# Side-chain replacements in an antibody against a bacteriophage protein

The antibody covered a largely helical surface of a bacteriophage protein, where acidic side chains lay beside hydrophobic patches and an arginine-bearing loop. All structures and binding outcomes described here were predicted by computer rather than measured.

Target sequence: MAGNLVIVCRDQDADAFYELMQEYGSFQTRLSSTAWYLNMNVVPESLQDEILERLGRYTTVYIFEATSVTYNTIDSNAAETLGTLFGE

Starting antibody Fv: VH: EVQLVQSGAEVKKPGASVKVSCKASGYTFTSFNMHWVRQAPGQGLEWIGGISLALNIPYYRRKFQGRVTMTADTSTSTVYMELSSLRSEDTAVYYCARRAKIDGYFIHAFAYWGQGTLVTVSS VL: DVQVTQSPSSLSASVGDRVTITCRSSQSSNKETGRNLLSWYLHKPGKAPQLLIYDDSDRLSGVPDRFSGSGSGTDFTLTISSLQPEDFATYYCLQVGVSTATFGQGTKVEIK

In silico complex, binder last:
Amino acid sequence: MAGNLVIVCRDQDADAFYELMQEYGSFQTRLSSTAWYLNMNVVPESLQDEILERLGRYTTVYIFEATSVTYNTIDSNAAETLGTLFGE
Amino acid sequence: EVQLVQSGAEVKKPGASVKVSCKASGYTFTSFNMHWVRQAPGQGLEWIGGISLALNIPYYRRKFQGRVTMTADTSTSTVYMELSSLRSEDTAVYYCARRAKIDGYFIHAFAYWGQGTLVTVSS
Amino acid sequence: DVQVTQSPSSLSASVGDRVTITCRSSQSSNKETGRNLLSWYLHKPGKAPQLLIYDDSDRLSGVPDRFSGSGSGTDFTLTISSLQPEDFATYYCLQVGVSTATFGQGTKVEIK
Repeated sequence: MAGNLVIVCRDQDADAFYELMQEYGSFQTRLSSTAWYLNMNVVPESLQDEILERLGRYTTVYIFEATSVTYNTIDSNAAETLGTLFGE
Repeated sequence: EVQLVQSGAEVKKPGASVKVSCKASGYTFTSFNMHWVRQAPGQGLEWIGGISLALNIPYYRRKFQGRVTMTADTSTSTVYMELSSLRSEDTAVYYCARRAKIDGYFIHAFAYWGQGTLVTVSS
Repeated sequence: DVQVTQSPSSLSASVGDRVTITCRSSQSSNKETGRNLLSWYLHKPGKAPQLLIYDDSDRLSGVPDRFSGSGSGTDFTLTISSLQPEDFATYYCLQVGVSTATFGQGTKVEIK
């Protein structure tokens, strides 16, 4: 059950999310200051619980499960990660 | 009732490795992270790291990066901490510890502890 | 790395005394987000640590009300209003951050 997940937070939580996402290594890439792509075999509810445990219970987080992606970007890391992990 | 039961005392020589186990019961194993804390003789408590059991991703204090490995076996509800390249200063009581949920939320504290495992490193 | 400084390192007290232990952290707790919150533990030789106070100031259910935690930001206090025989122990504060958890050095409370 590998998931293609998009994680979105608020500006006030962005630094804490950045710190946490670094632990996921090559399974993640940052899409913007407040958004990440994450490739993980986890149900979204379990990921939400982990995020709240690590970042604090008042953290705003949105987790979207994506079935497809289309993108245009100058970010070579994001393009490589999406091309490598998404969909195939 | 939540219980964390650890493996027995170990005696090791410098340069060896030790693997301490922590068997959990009384809750859904993958719903909580497990942490490891140690106390050397005459010293304070020291956090080593933790493992997300939902994600199966460990995270370590920098001091231990490269020497510690945390793993889990969900079929036996057991977490393992392996410490390699042992030195005499690694002699300590090692504890596993878990957070609690209160009012539906995780607290930033360790509410449940194993009984401790004495690891002695001597020649 | 986060620095957590606990004081005093030891103290002598009698049953019935009011005891105050402080922790100062290089990183501020934030109750608005629930991040970097501080907890207090009691630890006796041969036993596992026991949680007393979590999330800066909240007493764990079953912990006697003589234990109270206070403070915010970087400065925190554990108070024991009337010391009992079972309270002679070493006390630790802990701050849990995103990727770290840091104990204070401990305060040994000894019988006078």

Heavy- and light-chain residues carry the prefixes H: and L:, and target residues have none. Numbering is sequential along each chain.

Initially, the second heavy-chain binding loop covered Tyr24, Met40 and Glu50, while the third reached Asp49, Glu53 and Arg57. The light chain covered Asp13, Ala16, Glu19 and Leu55. Each round modified the running best and was compared with it.

## Round 1: H:leucine 55 to serine

With serine here, the design ranked worse. Leucine had rested against Tyr24, Met40, Val42, Leu47 and Glu50. Serine touched Met40 and hydrogen-bonded to Glu50, while H:Asn33 lost its own bond to Glu50. The new bond apparently did not repay these losses.

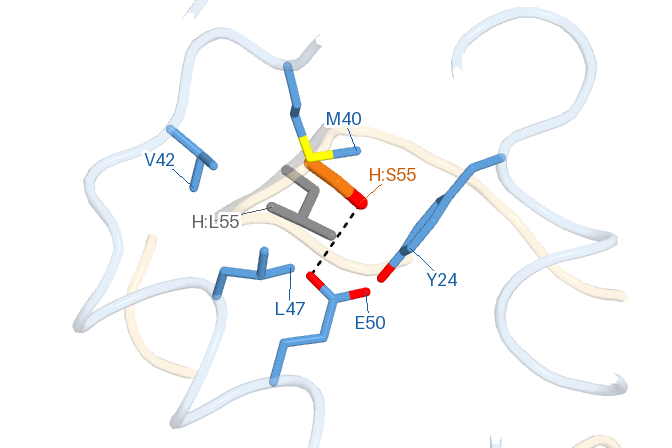
H:leucine 55 (gray) to serine (orange), with target residues Tyr24, Met40, Val42, Leu47 and Glu50 in blue. Each close-up shows one of several predicted models, with close polar atoms joined by dashes; the text follows the consensus of the predictions, so the two can differ.

## Round 2: H:isoleucine 57 to serine and H:tyrosine 59 to arginine

Predicted affinity was lower for this pair. Serine gave up isoleucine's contact with Tyr24. Arginine replaced a ring lying against Glu23 and Arg54 with a positive charge near Arg54, probably causing repulsion.

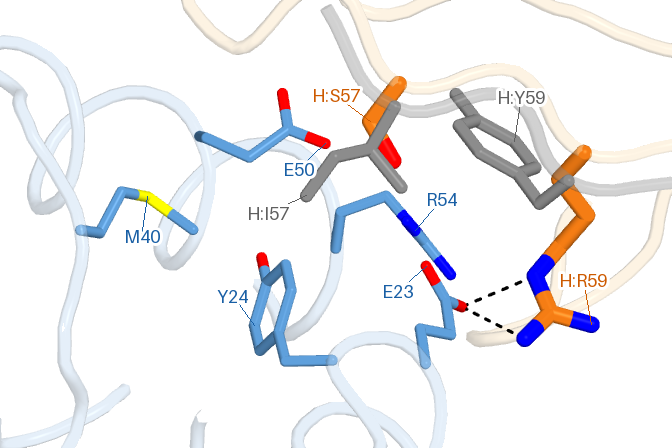
H:isoleucine 57 to serine and H:tyrosine 59 to arginine, near Glu23, Tyr24 and Arg54.

## Round 3: L:arginine 35 to lysine and L:valine 98 to phenylalanine

These replacements ranked far worse. Arginine had formed a salt bridge with Asp13 and hydrogen bonds to Thr59 and the Leu55 backbone, while valine sat among Ala16, Glu19, Leu20 and Leu55. Phenylalanine may have been too bulky, but the variant could not be placed reliably, leaving the cause uncertain.

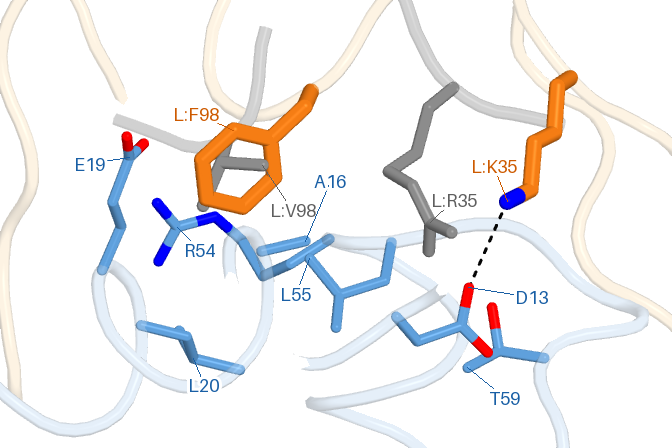
L:arginine 35 to lysine and L:valine 98 to phenylalanine, with Asp13, Ala16, Leu20 and Leu55.

## Round 4: H:asparagine 33 to phenylalanine

Computed binding went down sharply with phenylalanine. The ring touched Glu50, Glu53 and Arg54 but could not reproduce asparagine's hydrogen bond to Glu50, and H:Leu55 lost contact with Leu47. Covering a carboxylate without offering a polar partner was probably costly.

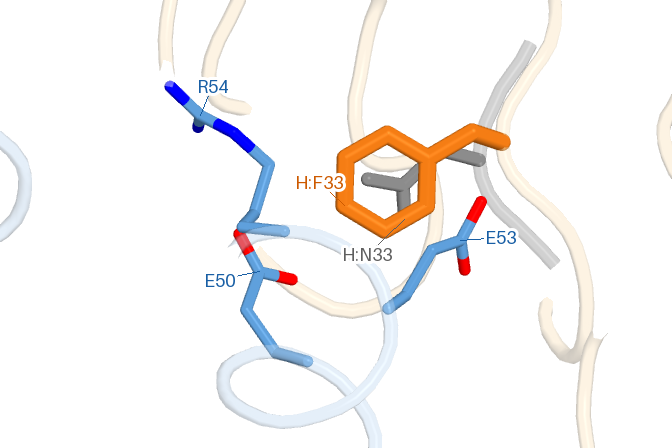
H:asparagine 33 to phenylalanine, beside Glu50, Glu53 and Arg54.

## Round 5: H:serine 52 to aspartate and H:tyrosine 59 to phenylalanine

This variant was expected to be a weaker binder. Serine had hydrogen-bonded to Glu50, whereas aspartate set a like charge beside it. Phenylalanine preserved tyrosine's contacts, making repulsion the likelier explanation, although H:Leu55 also lost Leu47.

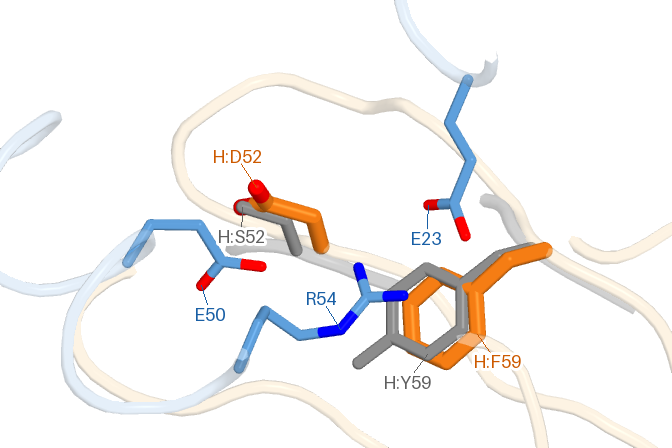
H:serine 52 to aspartate and H:tyrosine 59 to phenylalanine, with Glu23, Glu50 and Arg54.

## Round 6: H:alanine 54 to valine and H:phenylalanine 106 to tyrosine

The pair ranked better, and both entered the running best. Alanine had only grazed Val42 and Ser46; valine settled against Ser46 and Glu50, plausibly filling spare room. Tyrosine kept phenylalanine's contact with Glu53 but not Asp49. Neither replacement was tested alone.

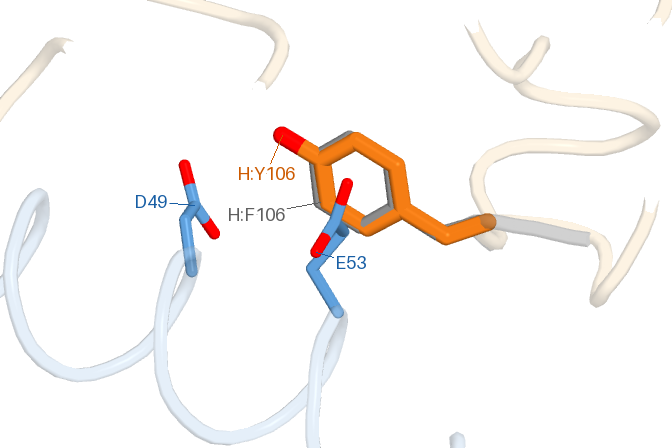
H:phenylalanine 106 to tyrosine, beside Asp49 and Glu53.

## Round 7: H:leucine 55 to isoleucine and H:histidine 108 to arginine

Together these lowered predicted affinity. Isoleucine lost Val42 and Leu47. Where histidine had brushed Glu53 and Gly56, arginine lay along Arg54, Leu55 and Gly56 and bonded to the Arg54 backbone. Added contacts thus did not guarantee a gain.

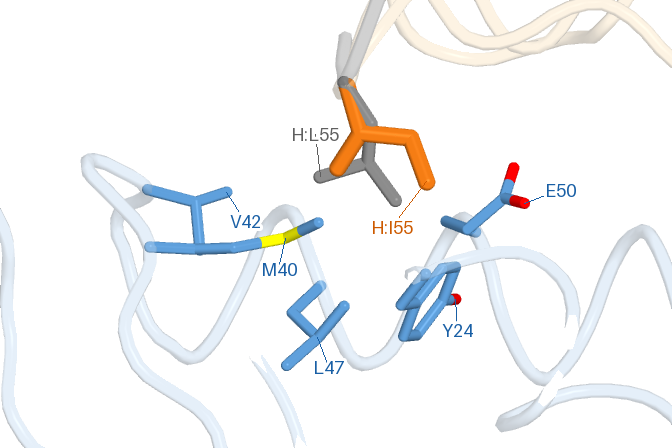
H:leucine 55 to isoleucine, among Tyr24, Met40, Val42, Leu47 and Glu50.

## Round 8: H:arginine 99 to tyrosine and L:arginine 35 to glutamine

Replacing both arginines left computed binding about level, and the running best stood. Tyrosine still touched Glu53 but lost the salt bridge and backbone hydrogen bond there. Glutamine kept the bond to Leu55 while losing Asp13 and Thr59. New hydrogen bonds from H:Asn33 and H:His108 to Glu53, and from L:Ser99 to Arg54, may have compensated.

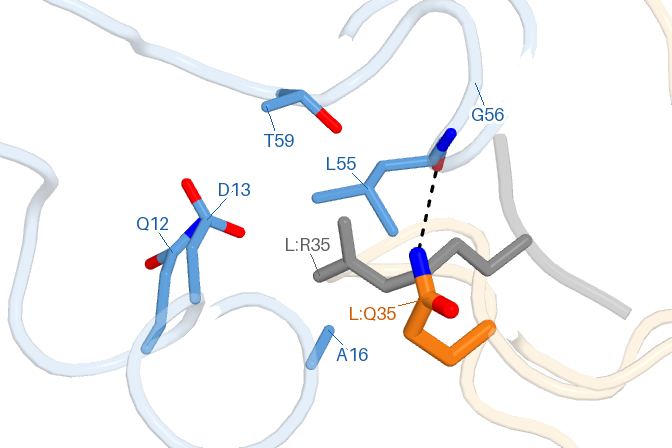
L:arginine 35 to glutamine, with Asp13, Ala16, Leu55 and Thr59.

## Round 9: H:leucine 55 to aspartate and L:glutamate 32 to arginine

Predicted affinity was much lower with these replacements. No dependable binding geometry emerged. Glutamate had scarcely reached Tyr58, so suspicion fell more on aspartate, which would bring negative charge into leucine's hydrophobic patch beside Glu50.

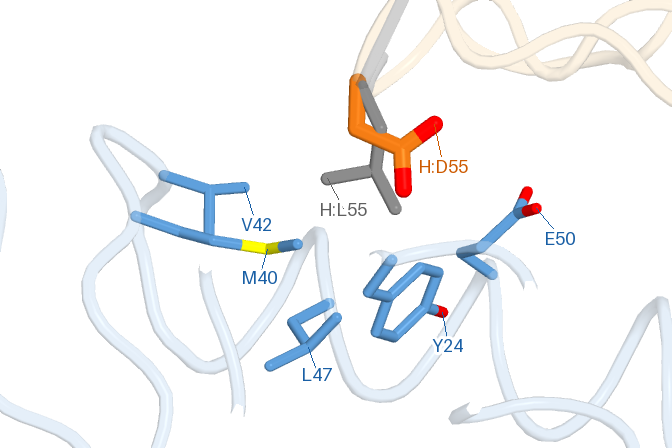
H:leucine 55 to aspartate, overlaid on the earlier design's pose, with Tyr24, Met40, Val42, Leu47 and Glu50.

## Round 10: H:leucine 55 to isoleucine and L:arginine 35 to glutamine

This combination ranked worse. Isoleucine again missed Val42 and Leu47, and glutamine retained only Ala16 from arginine's network. New salt bridges from L:Asp55 and L:Asp58 to Arg57 were apparently insufficient compensation.

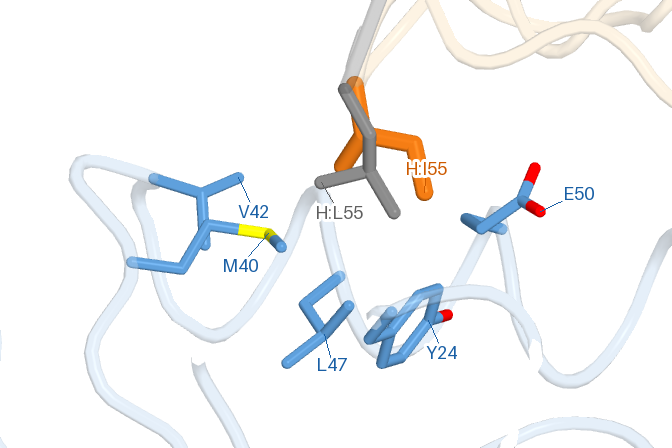
H:leucine 55 to isoleucine, facing Tyr24, Met40, Val42, Leu47 and Glu50.

## Round 11: H:leucine 55 to threonine and H:aspartate 103 to glycine

Computed binding went up, and both replacements were carried forward. The contacts did not explain this: threonine kept only Tyr24 and Met40, and neither aspartate nor glycine steadily touched the target. Glycine might have relaxed the loop or removed an unhelpful charge, but its contribution was not isolated.

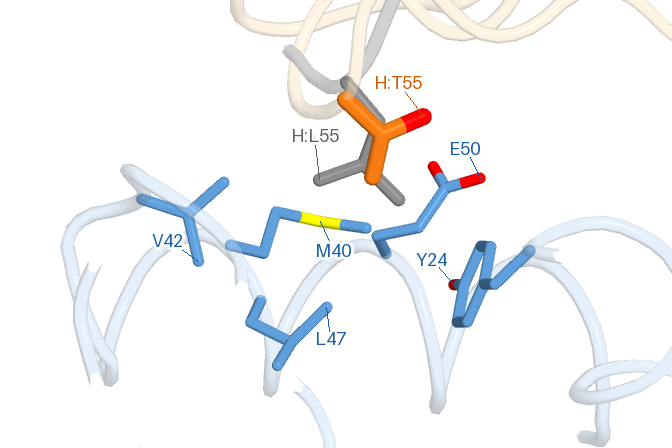
H:leucine 55 to threonine, with Tyr24, Met40, Val42, Leu47 and Glu50.

## Round 12: H:tyrosine 105 to lysine and L:threonine 33 to tryptophan

A weaker binder was predicted from this pair. Lysine stayed against Arg57, where a positive charge was presumably less welcome than a ring. Tryptophan traded threonine's faint contacts around Gly56 for Gln12. Elsewhere, H:Tyr106 and H:His108 gained contacts, while H:Arg99 stopped resting against Glu53.

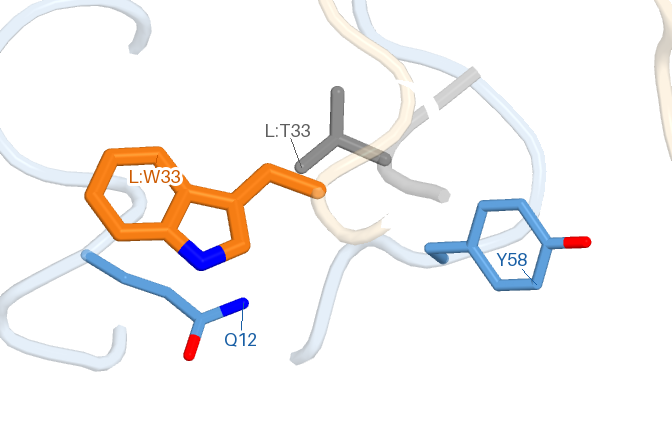
L:threonine 33 to tryptophan, with Gln12 and Tyr58.

## Round 13: H:arginine 99 to leucine

Leucine gave higher predicted affinity and joined the running best. It lay against Glu53 without arginine's bond to that residue's backbone, which H:His108 now supplied. H:Tyr106 gained Asp49 and Leu52, although H:Asn33 lost a hydrogen bond to Glu53 and L:Ser99 one to Glu23. The shorter side chain may have let its neighbours settle more closely.

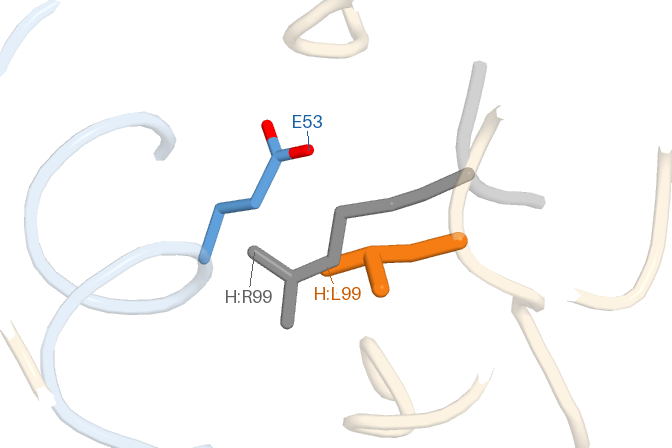
H:arginine 99 to leucine, beside Glu53.

## Round 14: H:asparagine 33 to histidine and L:leucine 37 to isoleucine

The design ranked far worse with these two. Histidine preserved asparagine's hydrogen bonds and also pressed against Glu50 and Arg54, possibly crowding the site. Isoleucine lost a marginal contact with Arg57, and L:Val98 lost Leu20.

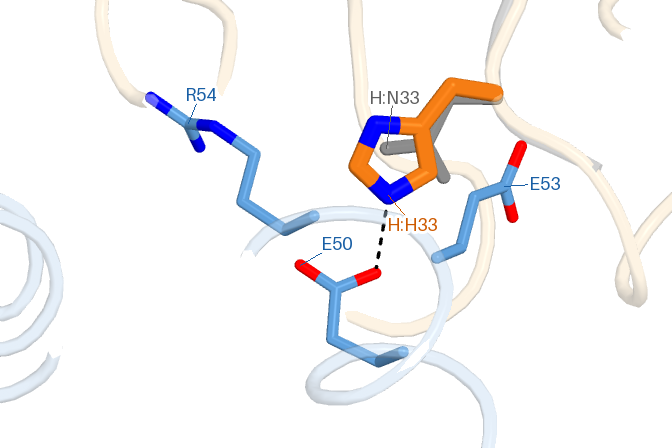
H:asparagine 33 to histidine, near Glu50, Glu53 and Arg54.

## Round 15: H:asparagine 33 to glutamine

Computed binding went down with glutamine. It kept the hydrogen bonds to Glu50 and Glu53 and added packing against Glu50 and Arg54. Since it offered the same amide on a chain one carbon longer, the result suggested limited room.

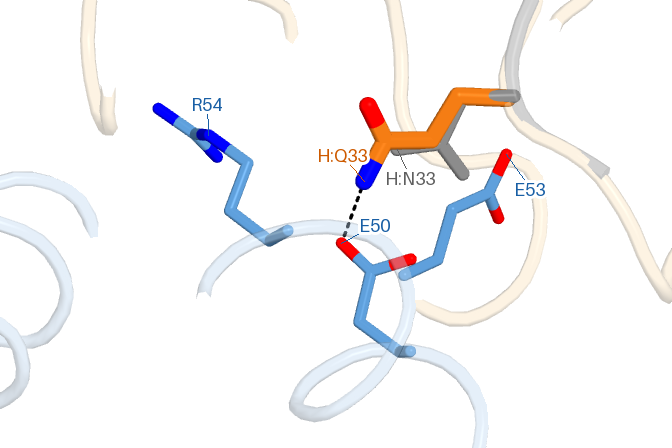
H:asparagine 33 to glutamine, with Glu50, Glu53 and Arg54.

## Round 16: H:asparagine 33 to serine and H:tyrosine 106 to glycine

This variant was expected to be a much weaker binder. Serine bonded to Glu53 but no longer to Glu50. Glycine surrendered the ring's contacts with Asp49, Leu52 and Glu53, and merely skimmed Arg57. Either loss could have contributed.

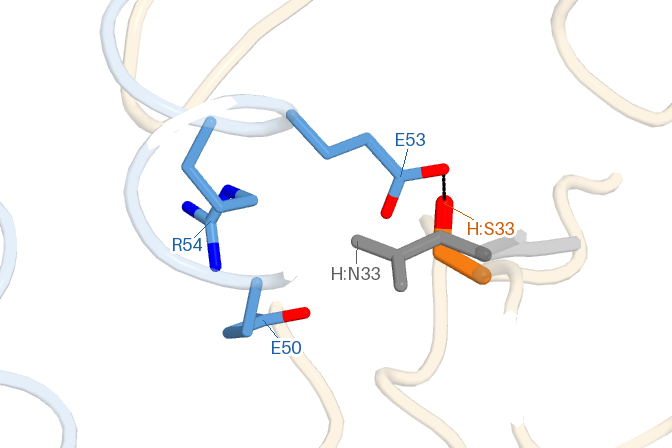
H:asparagine 33 to serine, facing Glu50, Glu53 and Arg54.

## The final design

The overall best came from round 13 and ranked far better than the start, with a confidently predicted interface. It carried H:Val54, H:Thr55, H:Leu99, H:Gly103 and H:Tyr106, with the light chain unchanged.

Final sequence: VH: EVQLVQSGAEVKKPGASVKVSCKASGYTFTSFNMHWVRQAPGQGLEWIGGISLVTNIPYYRRKFQGRVTMTADTSTSTVYMELSSLRSEDTAVYYCARLAKIGGYYIHAFAYWGQGTLVTVSS VL: DVQVTQSPSSLSASVGDRVTITCRSSQSSNKETGRNLLSWYLHKPGKAPQLLIYDDSDRLSGVPDRFSGSGSGTDFTLTISSLQPEDFATYYCLQVGVSTATFGQGTKVEIK

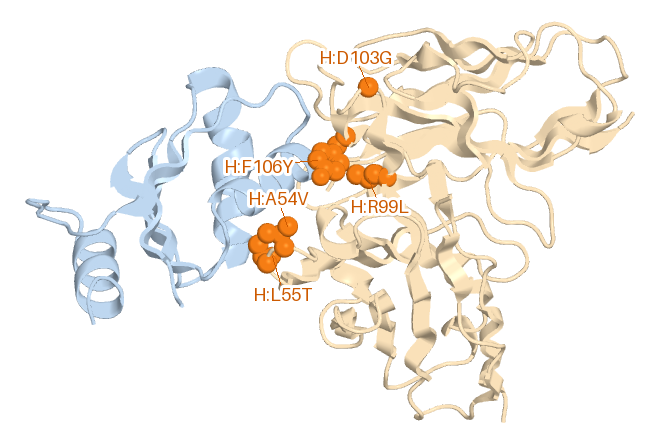
The final complex, with the target pale blue, the binder pale orange and side chains differing from the start as orange spheres.

## What this target wants from a binder

Around Glu50, the predictions favored compact, neutral hydrogen-bond donors, H:Asn33 and H:Ser52, with H:Val54 packed alongside. At Glu53 they preferred H:Leu99 to arginine, despite the target's negative charge. The favored design also laid aromatic rings against charged side chains: H:Tyr59 on Glu23 and Arg54, H:Tyr105 on Arg57, and H:Tyr106 on Asp49 and Glu53.

Uncharged, branched H:Thr55 and H:Ile57 covered the Tyr24 patch, although threonine was tested only alongside H:Gly103. On the light chain, L:Val98 occupied the patch around Ala16 and Leu20, while L:Arg35 linked Asp13, Leu55 and Thr59.

The predictions most clearly disfavored enlarging H:Asn33, and also disfavored serine in place of H:Leu55. Paired replacements further suggested avoiding like charges beside Glu50, Arg54 or Arg57, extra bulk at L:Val98, and loss of the H:Tyr106 ring.